Mutating a nanobody against a Streptomyces DUF1062 protein

The target is a DUF1062 domain-containing protein from Streptomyces; the sequence used may be just one domain of it.

Target sequence: MDEQAVRTVSACGTCGAESERWVVQLIRANRLRWEADYSCARCGTIACDGDWGPAPADVRAALVAEHGEVVLLFRNDARNSGRVLKAFRDALGLTLAEAKSAAEAVRGQGFRSTRVEGELVRRLLGPAVIRRAA

Starting nanobody (VHH): QVQLVETGGGLVQAGGSLRLSCAASGNIFSILGMGWFRQAPGKQRELVAAILRRGRTNYADSVKGRFTISRDNTKGSVYLQMNSLKPEDTAVYYCAAYVRLSSGTIEKYWGRGTQVTVSS

Predicted complex (target, then binder):
């Protein structure tokens, strides 16, 4: 199981107090998942959110700000385009156009992603894919 | 529908310890978190501690370092270990369950409460 988490601070929607929100991106059952937990120490309000697939932009941005990105590269360009496109679409929920760009990137300068996203793609495409710090 | 039953309250001397337990029954799959609130006479009910389904905890400043909330992952149970008790901890302690309704709204369900009295 691979995951990344970050704590962020926000105003409570109920009482206005400064409160904490924890956001997580993870792999579960070989699928991408995100979760966000929130609780207010002043009024006891909570929120719990989450879904399968790509994280919302704010969740992903918080994870990138805290943990940075990784770069995915093919070691050798042996994979056919259809398999690579399917892997990106299955792992990350990309549109066809986005998956084509990702496939070109992983064969060229590298595809930038979160560590969790990169690990899932690597699991689907196998050891020919290198994951390194951006 | 969620039902909550608290146990473990009582009378204890200052500096002592108590452990509160709360068992949930009914539609426990809708529970997103559980917690403890307390209410002293003439005061508003206040949060003591909460634990969310994913394990994150939150504590009132007045109890940090003295109280510990935990849960039993195999049951719908939550516990509050209360150490170094003070007379100002005297209150009725209520178990709460945070439940997501079909409408998407989150509501709290309450237990009947258990009295904790800390004598000096």
């Amino acid at each position: 199981m691979d995951e990344q988490a970050v704590r962020t601070v926000s105003a409570c929607g109920t009482c206005g107090a400064e409160s904490e929100r924890w956001v997580v991106q993870l792999i579960r059952a070989n699928r991408l998942r995100w979760e966000a937990d929130y609780s207010c120490a002043r009024c006891g309000t909570i929120a719990c959110d989450g879904d399968w697939g790509p994280a919302p932009a704010d969740v992903r941005a918080a994870l990138v700000a805290e943990h940075g990105e990784v770069v995915l590269l093919f070691r050798n360009d042996a994979r056919n385009s259809g398999r690579v496109l399917k892997a990106f679409r299955d792992a990350l929920g990309l549109t066809l156009a986005e998956a084509k760009s990702a496939a070109e990137a992983v064969r060229g300068q590298g595809f930038r992603s979160t560590r969790v996203e990169g690990e899932l793609v690597r699991r689907l495409l196998g050891p020919a894919v290198i994951r390194r710090a951006a | 529908q969620v039902q909550l039953v608290e146990t473990g309250g009582g009378l204890v001397q200052a500096g002592g310890s108590l452990r509160l337990s709360c068992a949930a029954s009914g539609n426990i799959f809708s529970i997103l978190g559980m917690g403890w609130f307390r209410q002293a006479p003439g005061k508003q009910r206040e949060l003591v501690a909460a634990i969310l389904r994913r394990g994150r905890t939150n504590y009132a400043d007045s109890v940090k370092g003295r109280f510990t909330i935990s849960r039993d992952n195999t049951k719908g149970s939550v516990y509050l270990q209360m150490n170094s008790l003070k007379p100002e901890d005297t209150a009725v302690y209520y178990c709460a369950a945070y439940v997501r309704l079909s409408s998407g709204t989150i509501e709290k369900y309450w237990g009947r409460g258990t009295q904790v009295t800390v004598s000096s």

The site lies mostly on β-strands. It includes target Trp22 and Val24, an acidic patch at Glu35 and Asp37, and a stretch running from Ser39 through a short loop to Ile46, Cys48 and Gly50. Numbering is sequential along each chain and follows no antibody scheme.

All structures and changes in binding described here are computed, not measured. Each step mutates the template, meaning the best design so far, and is compared with it.

1. What does R54Y+Y59W, in CDR2 of the starting nanobody, do? Result: Predicted binding is greatly reduced. In the template, binder Arg54 forms a salt bridge with target Glu35, while binder Tyr59 only grazes target Ala41. The variant cannot be placed reliably on the target. Losing a positive charge beside the acidic patch may contribute, but the effects of the two mutations cannot be separated.

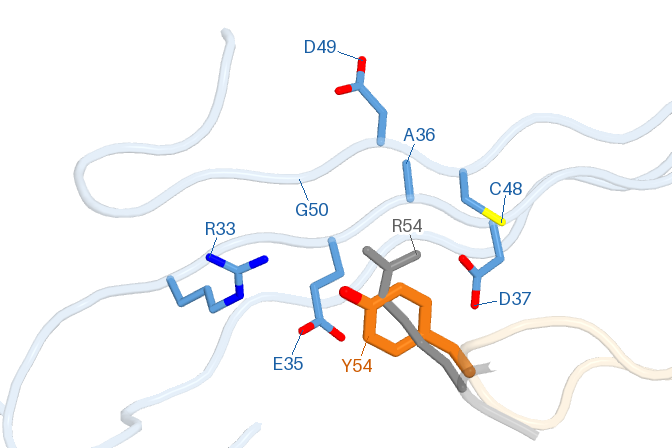
R54Y laid onto the template's pose, with the old side chain gray, the new one orange and target residues, including Glu35 and Asp37, blue. In every panel, a dashed line is a polar contact in that particular model; the discussion ignores those that don't recur across predictions.

2. How does R54N+R56V fare in the same loop? Result: It is predicted to impair binding severely. Binder Arg54 pairs with target Glu35, and binder Arg56 lies against target Trp22. Both replacements are shorter and uncharged, so they plausibly lose reach as well as attraction to this surface. No dependable model of the complex emerges to check this.

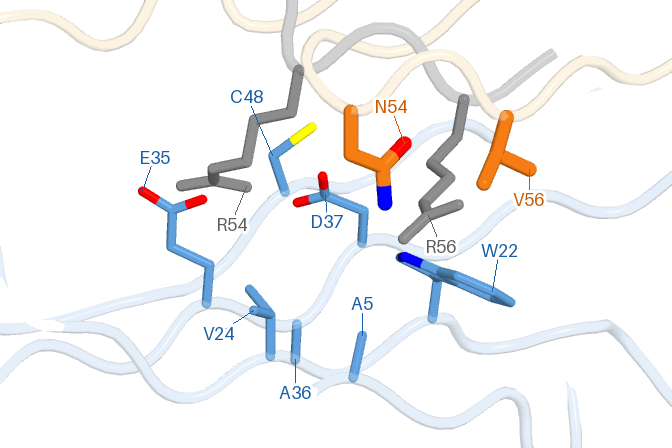
R54N+R56V, shown with target Trp22, Val24, Glu35 and Asp37.

3. What happens when N58K+Y98E puts charges into CDR2 and CDR3? Result: Predicted affinity is much lower. Binder Asn58 hydrogen-bonds to target Ser39, while binder Tyr98 bonds to the backbone of target Gly44 and rests against Ile46. The variant's position is uncertain, but this part of the site is uncharged and probably offers little compensation for burying lysine or glutamate.

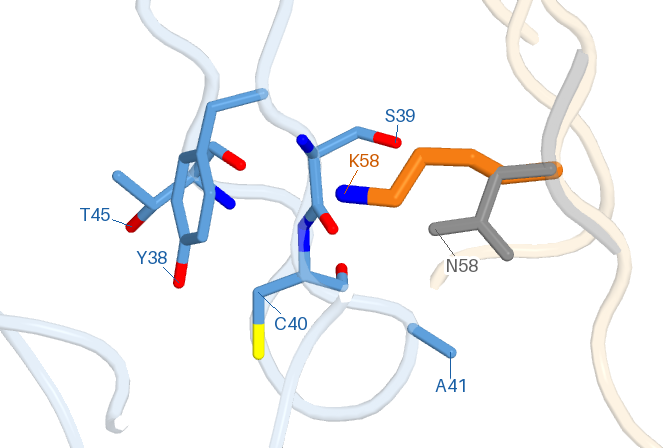
N58K overlaid on the template's pose, near target Ser39 and Ala41.

4. What is the effect of L32K+Y98N? Result: The pair is predicted to be strongly deleterious. Binder Leu32, in CDR1, contacts target Cys48, and the ring of binder Tyr98 covers target Gly44 and Ile46. A charged lysine and a small polar asparagine are likely poor substitutes in these largely nonpolar contacts, although the variant yields no trustworthy pose.

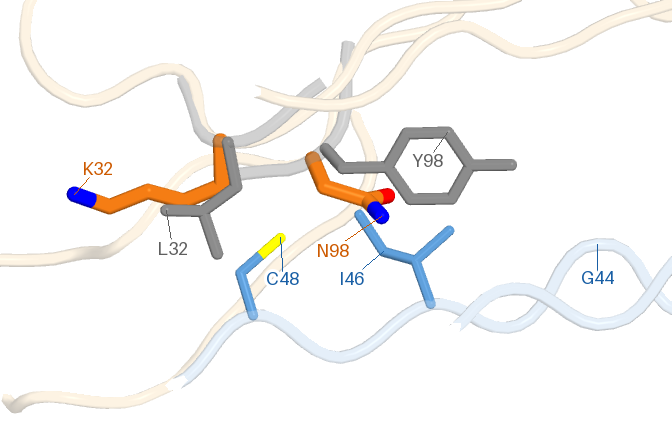
L32K+Y98N on the template's pose, with target Gly44, Ile46 and Cys48.

5. How does the nanobody respond to L32D+L52P? Result: Predicted binding is sharply reduced. Binder Leu32 meets target Cys48, and binder Leu52, in CDR2, sits against target Asp37 and Ile46. No clear binding mode remains. Aspartate brings negative charge toward an already acidic site, and proline may distort CDR2; either could be responsible.

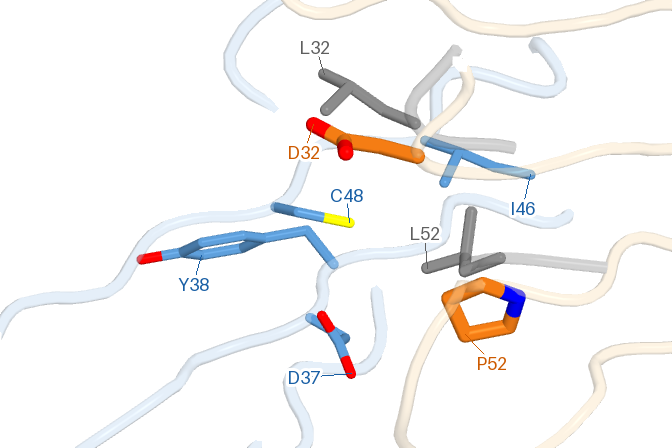
L32D+L52P beside target Asp37, Ile46 and Cys48.

6. What comes of N58S+Y59N in CDR2? Result: A large loss of affinity is predicted. Binder Asn58 touches target Ser39 and Ala41, with binder Tyr59 at the fringe of the interface. The smaller polar replacements may cover this patch less well or give the loop less support, but the variant's contacts are too uncertain to tell.

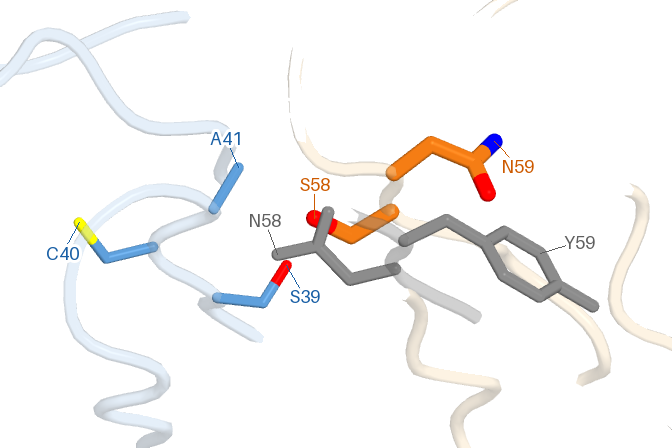
N58S+Y59N with target Ser39, Cys40 and Ala41.

7. What does L52I do on its own? Result: It is predicted to improve binding. Binder Ile52 contacts target Asp37 and Ile46, just as leucine does. The difference appears next door, where binder Arg53 now packs against target Glu35 and Asp37 and gains a salt bridge with Asp37. Isoleucine branches closer to the backbone, which may settle CDR2 into a shape that suits the acidic patch. L52I is carried into the new template.

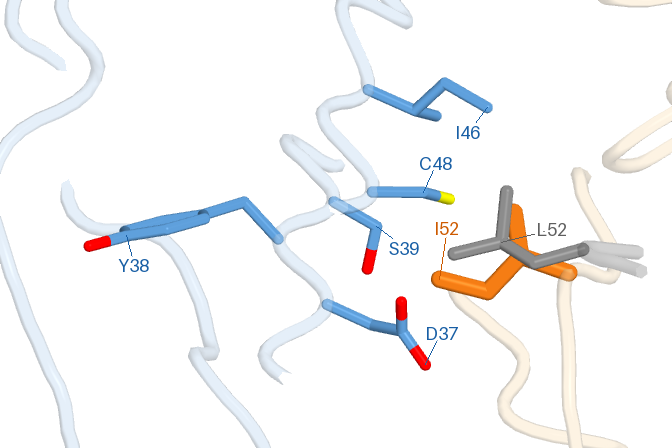
L52I among target Asp37, Ser39, Ile46 and Cys48.

8. How does R53H+T57I affect this template? Result: Predicted affinity is lower. Binder Arg53, although close to the like-charged target Arg33, forms salt bridges with target Glu35 and Asp37 and bonds to the backbone of Asp49. Histidine hydrogen-bonds to target Asp37 and touches Cys48, but gives up the salt bridges, a likely cost. Binder position 57 makes no lasting contact with either side chain. Elsewhere, binder Leu32 loses its packing on target Cys48, binder Arg100 its bond to that residue's backbone, and binder Tyr98 its packing on target Gly44.

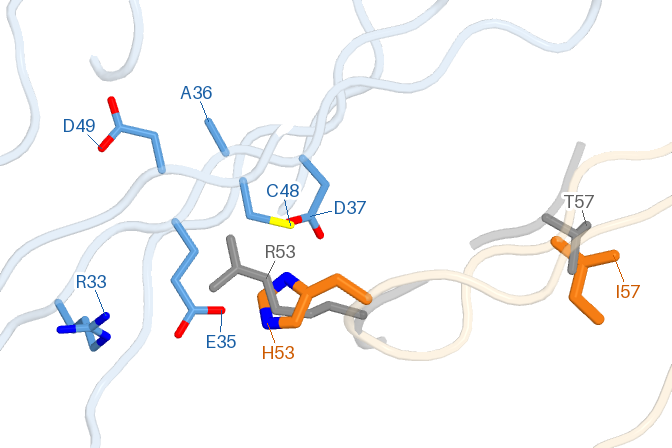
R53H+T57I, with target Glu35, Asp37, Cys48 and Asp49.

9. What follows from L32P+I106S, in CDR1 and CDR3? Result: The combination is predicted to impair binding. Binder Pro32 still meets target Cys48. Binder Ile106 lies against target Ile46 and Ala47, whereas serine only brushes Ile46 and Cys48, so lost hydrophobic contact is a plausible cause. Binder Arg100 also shifts its backbone bond from target Cys48 to Gly50, and binder Arg53 and Tyr98 stop packing against target Asp37 and Gly44, respectively.

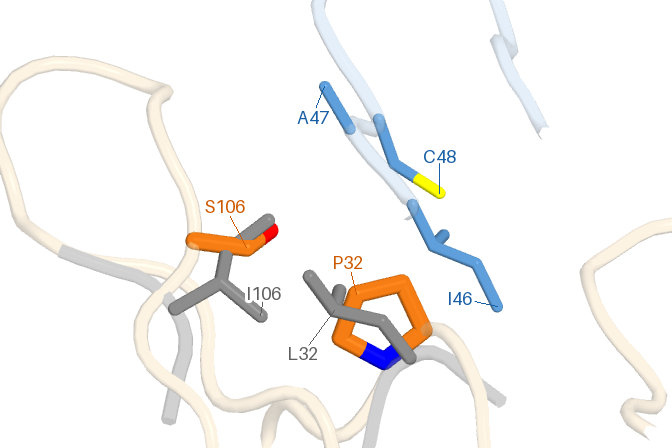
L32P+I106S next to target Ile46, Ala47 and Cys48.

10. Where does R53K+Y98F lead? Result: Predicted binding is greatly reduced, and no reliable pose is found. Lysine keeps the charge of binder Arg53 but lacks its broad hydrogen-bonding group, in a position facing target Glu35, Asp37 and Asp49. Phenylalanine keeps the ring of binder Tyr98 but lacks the hydroxyl that presumably bonds to target Gly44. Either loss could matter.

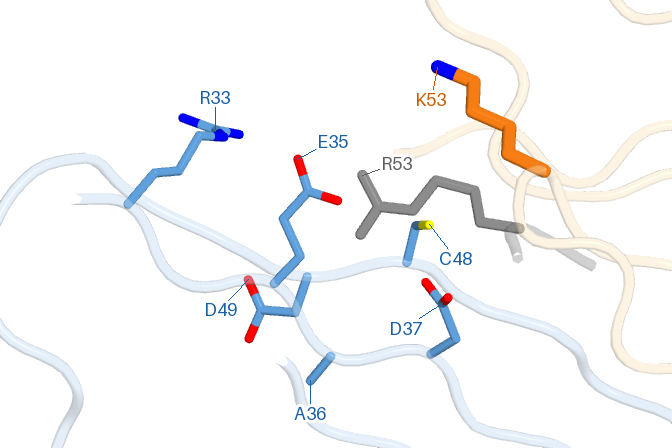
R53K with target Arg33, Glu35, Asp37 and Asp49.

11. What about R56K+Y98L? Result: It is predicted to be highly deleterious. Lysine lacks the flat guanidinium group that binder Arg56 can present to target Trp22. Leucine stays hydrophobic but has neither the ring nor the hydroxyl that binder Tyr98 brings to target Gly44 and Ile46. These are possible causes only, since the variant's placement is unresolved.

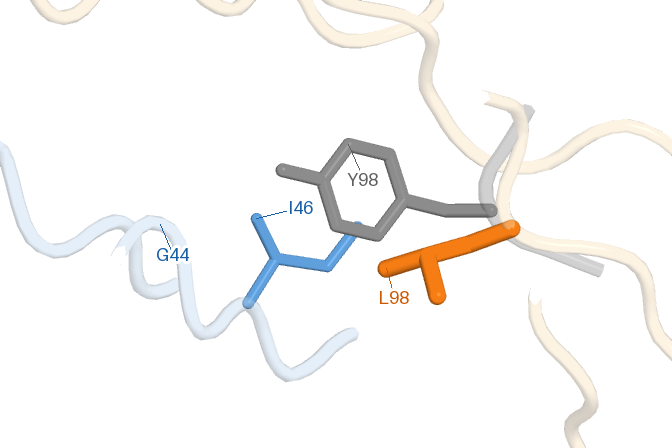
Y98L superimposed on the template's pose, by target Gly44 and Ile46.

12. How does I52M+R100N compare with the template? Result: Its predicted affinity is far lower. Binder Ile52 fits against target Asp37 and Ile46, and binder Arg100, in CDR3, bonds to the backbone of target Cys48. Flexible methionine may not hold CDR2 as isoleucine does, and asparagine may be too short to keep that bond. The modelled complex is too doubtful to distinguish these explanations.

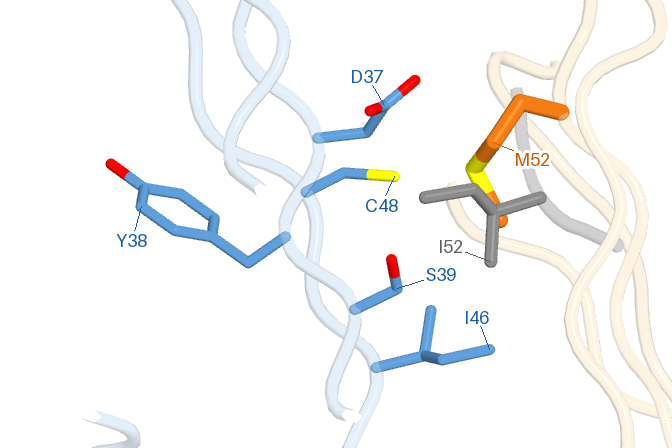
I52M near target Asp37, Ile46 and Cys48.

13. What changes with L32V+R56K? Result: Predicted binding is much reduced. Yet binder Val32 still contacts target Cys48, and binder Lys56 still contacts target Trp22. Binder Ile106 gains packing against target Cys48, while binder Tyr98 loses its packing against target Gly44. These modest shifts do not explain so large a drop.

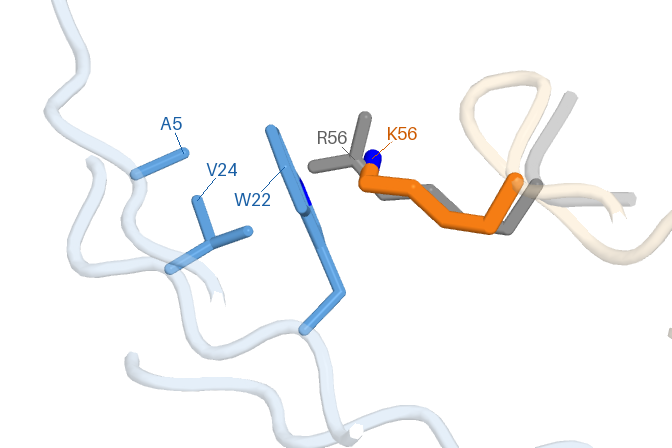
R56K beside target Ala5, Trp22 and Val24.

14. What does R56Y+Y98F bring? Result: It is predicted to impair binding heavily, with no settled pose. Tyrosine could in principle lie against target Trp22, but it removes the charge of binder Arg56. Y98F features in a large predicted loss here as in step 10, which hints that the hydrogen bond to target Gly44 matters, though neither step isolates it.

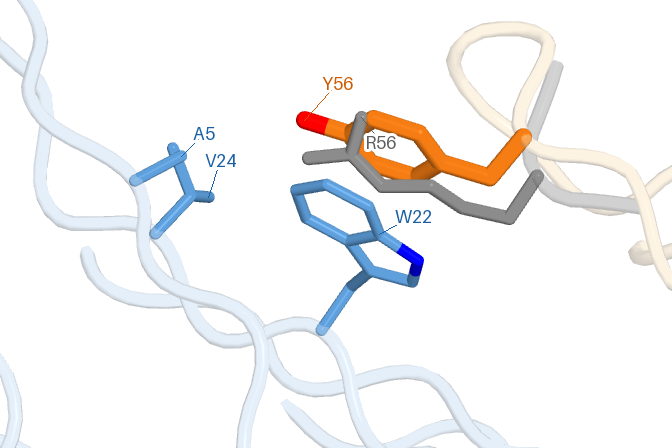
R56Y with target Ala5, Trp22 and Val24.

15. How does R53E+R56K play out? Result: Computed affinity is far lower, and the variant has no convincing position on the target. Glutamate reverses the charge of binder Arg53, so attraction to target Glu35 and Asp37 probably turns into repulsion. R56K, facing target Trp22, also appears in steps 11 and 13 and may share responsibility.

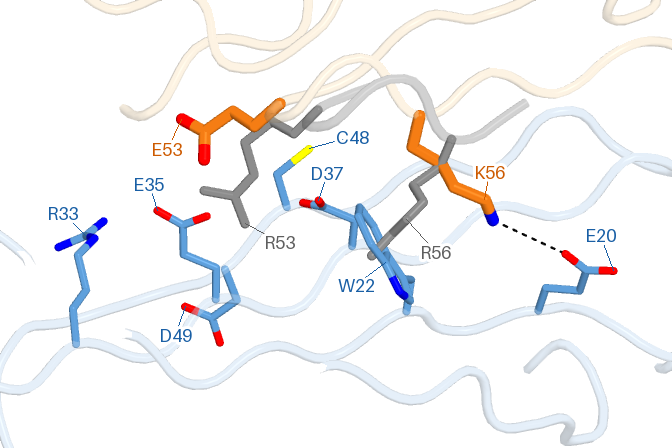
R53E+R56K, shown with target Trp22, Arg33, Glu35 and Asp37.

16. What is the outcome of N58V+Y59I? Result: The pair is predicted to be beneficial. Binder Val58 gives up asparagine's hydrogen bond to target Ser39 but still lies against Ser39 and Ala41. Binder Ile59, like tyrosine, only skims target Ala41. The hydrogen bond is therefore dispensable in this setting. Alongside steps 3 and 6, this suggests that a compact nonpolar residue suits position 58, or that β-branched residues steady this stretch, although the contacts show no obvious gain. Both mutations join L52I in the template.

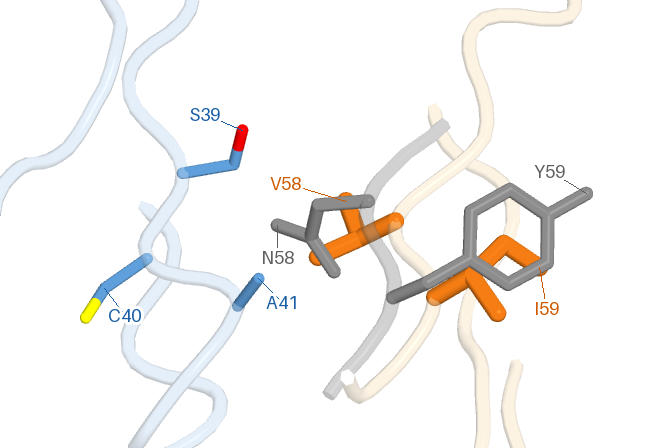
N58V+Y59I facing target Ser39, Cys40 and Ala41.

17. What happens with R53K+R54W? Result: Predicted binding is improved. In this template, binder Arg54 pairs with target Glu3 and touches Val24, but sits near the like-charged target Arg28. Binder Trp54 instead lies across target Glu35, Cys48, Asp49 and Gly50 and hydrogen-bonds to the backbones of Ala36 and Asp49. Binder Lys53 loses arginine's salt bridges and merely grazes target Cys48, while binder Ile52 and Arg56 gain packing against target Cys48 and Asp37, respectively. Tryptophan appears to take over much of the surface that binder Arg53 held, which could explain why lysine is tolerated here. Both mutations enter the template.

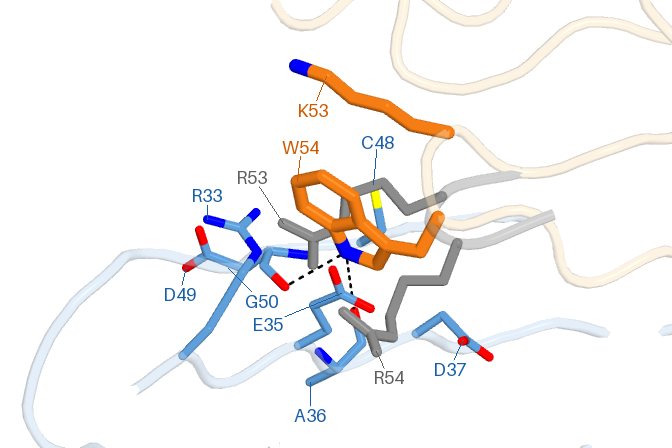
R53K+R54W with the old binder laid onto the new pose, near target Glu35, Ala36, Cys48, Asp49 and Gly50.

18. How does R56P+I106L fare? Result: It is predicted to be strongly deleterious, and the template is kept. Binder Arg56 by now rests against target Trp22 and forms a salt bridge with Asp37, while binder Ile106 contacts target Ala47. Proline cannot form that salt bridge and may bend CDR2. Leucine looks the milder change, but its share is unknown, and the variant cannot be positioned with confidence.

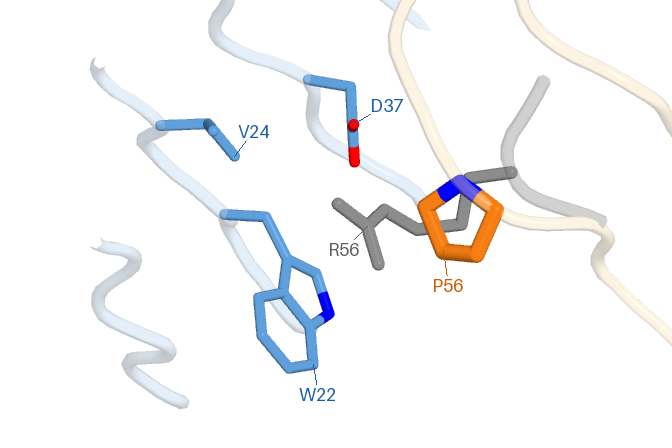
R56P laid onto the template's pose, with target Trp22, Val24 and Asp37.

The best design overall is the one from step 17, carrying L52I+R53K+R54W+N58V+Y59I, all in CDR2. Its predicted binding is far better than that of the starting nanobody, and its interface is modelled with confidence.

Final sequence: QVQLVETGGGLVQAGGSLRLSCAASGNIFSILGMGWFRQAPGKQRELVAAIIKWGRTVIADSVKGRFTISRDNTKGSVYLQMNSLKPEDTAVYYCAAYVRLSSGTIEKYWGRGTQVTVSS

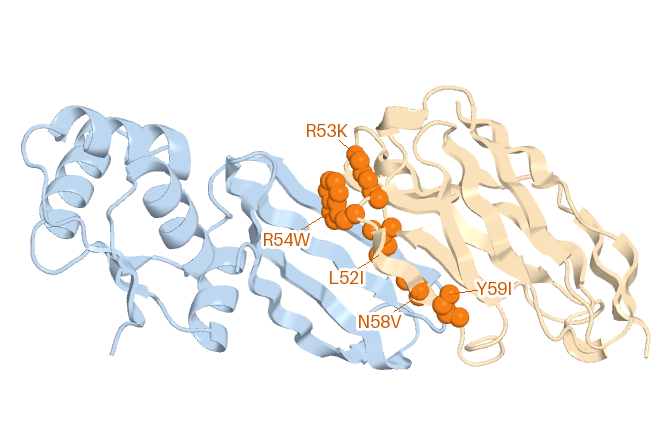
The whole final complex, with the target pale blue, the binder pale orange and the side chains that differ from the start as orange spheres.

What does this target want from a binder? The predictions favor a CDR2 that combines close packing with a well-placed positive charge. That means β-branched Ile52 against target Asp37, Ile46 and Cys48; a large aromatic Trp54 that also bonds to the target backbone; Arg56 spanning target Trp22 and Asp37; and compact, nonpolar Val58, introduced together with Ile59, over target Ser39 and Ala41. Arginine is favored at binder position 53 until Trp54 occupies the neighbouring surface.

Outside CDR2, the predictions favor keeping hydrophobic side chains: binder Leu32 on target Cys48, binder Ile106 on target Ala47, and the untested framework Leu47 on target Ala41 and Gly44. Binder Tyr98 and Arg100 supply hydrogen bonds to the backbones of target Gly44 and Cys48, respectively.

The predictions disfavor acidic residues near the target's acidic patch, proline at binder positions 32, 52 and 56, and charged or small polar residues in place of hydrophobic contacts. Every variant replacing binder Arg56 or Tyr98, even conservatively, has much lower predicted affinity. Because only L52I is tested alone, these cautions rest on paired mutations and apply less firmly to any single one.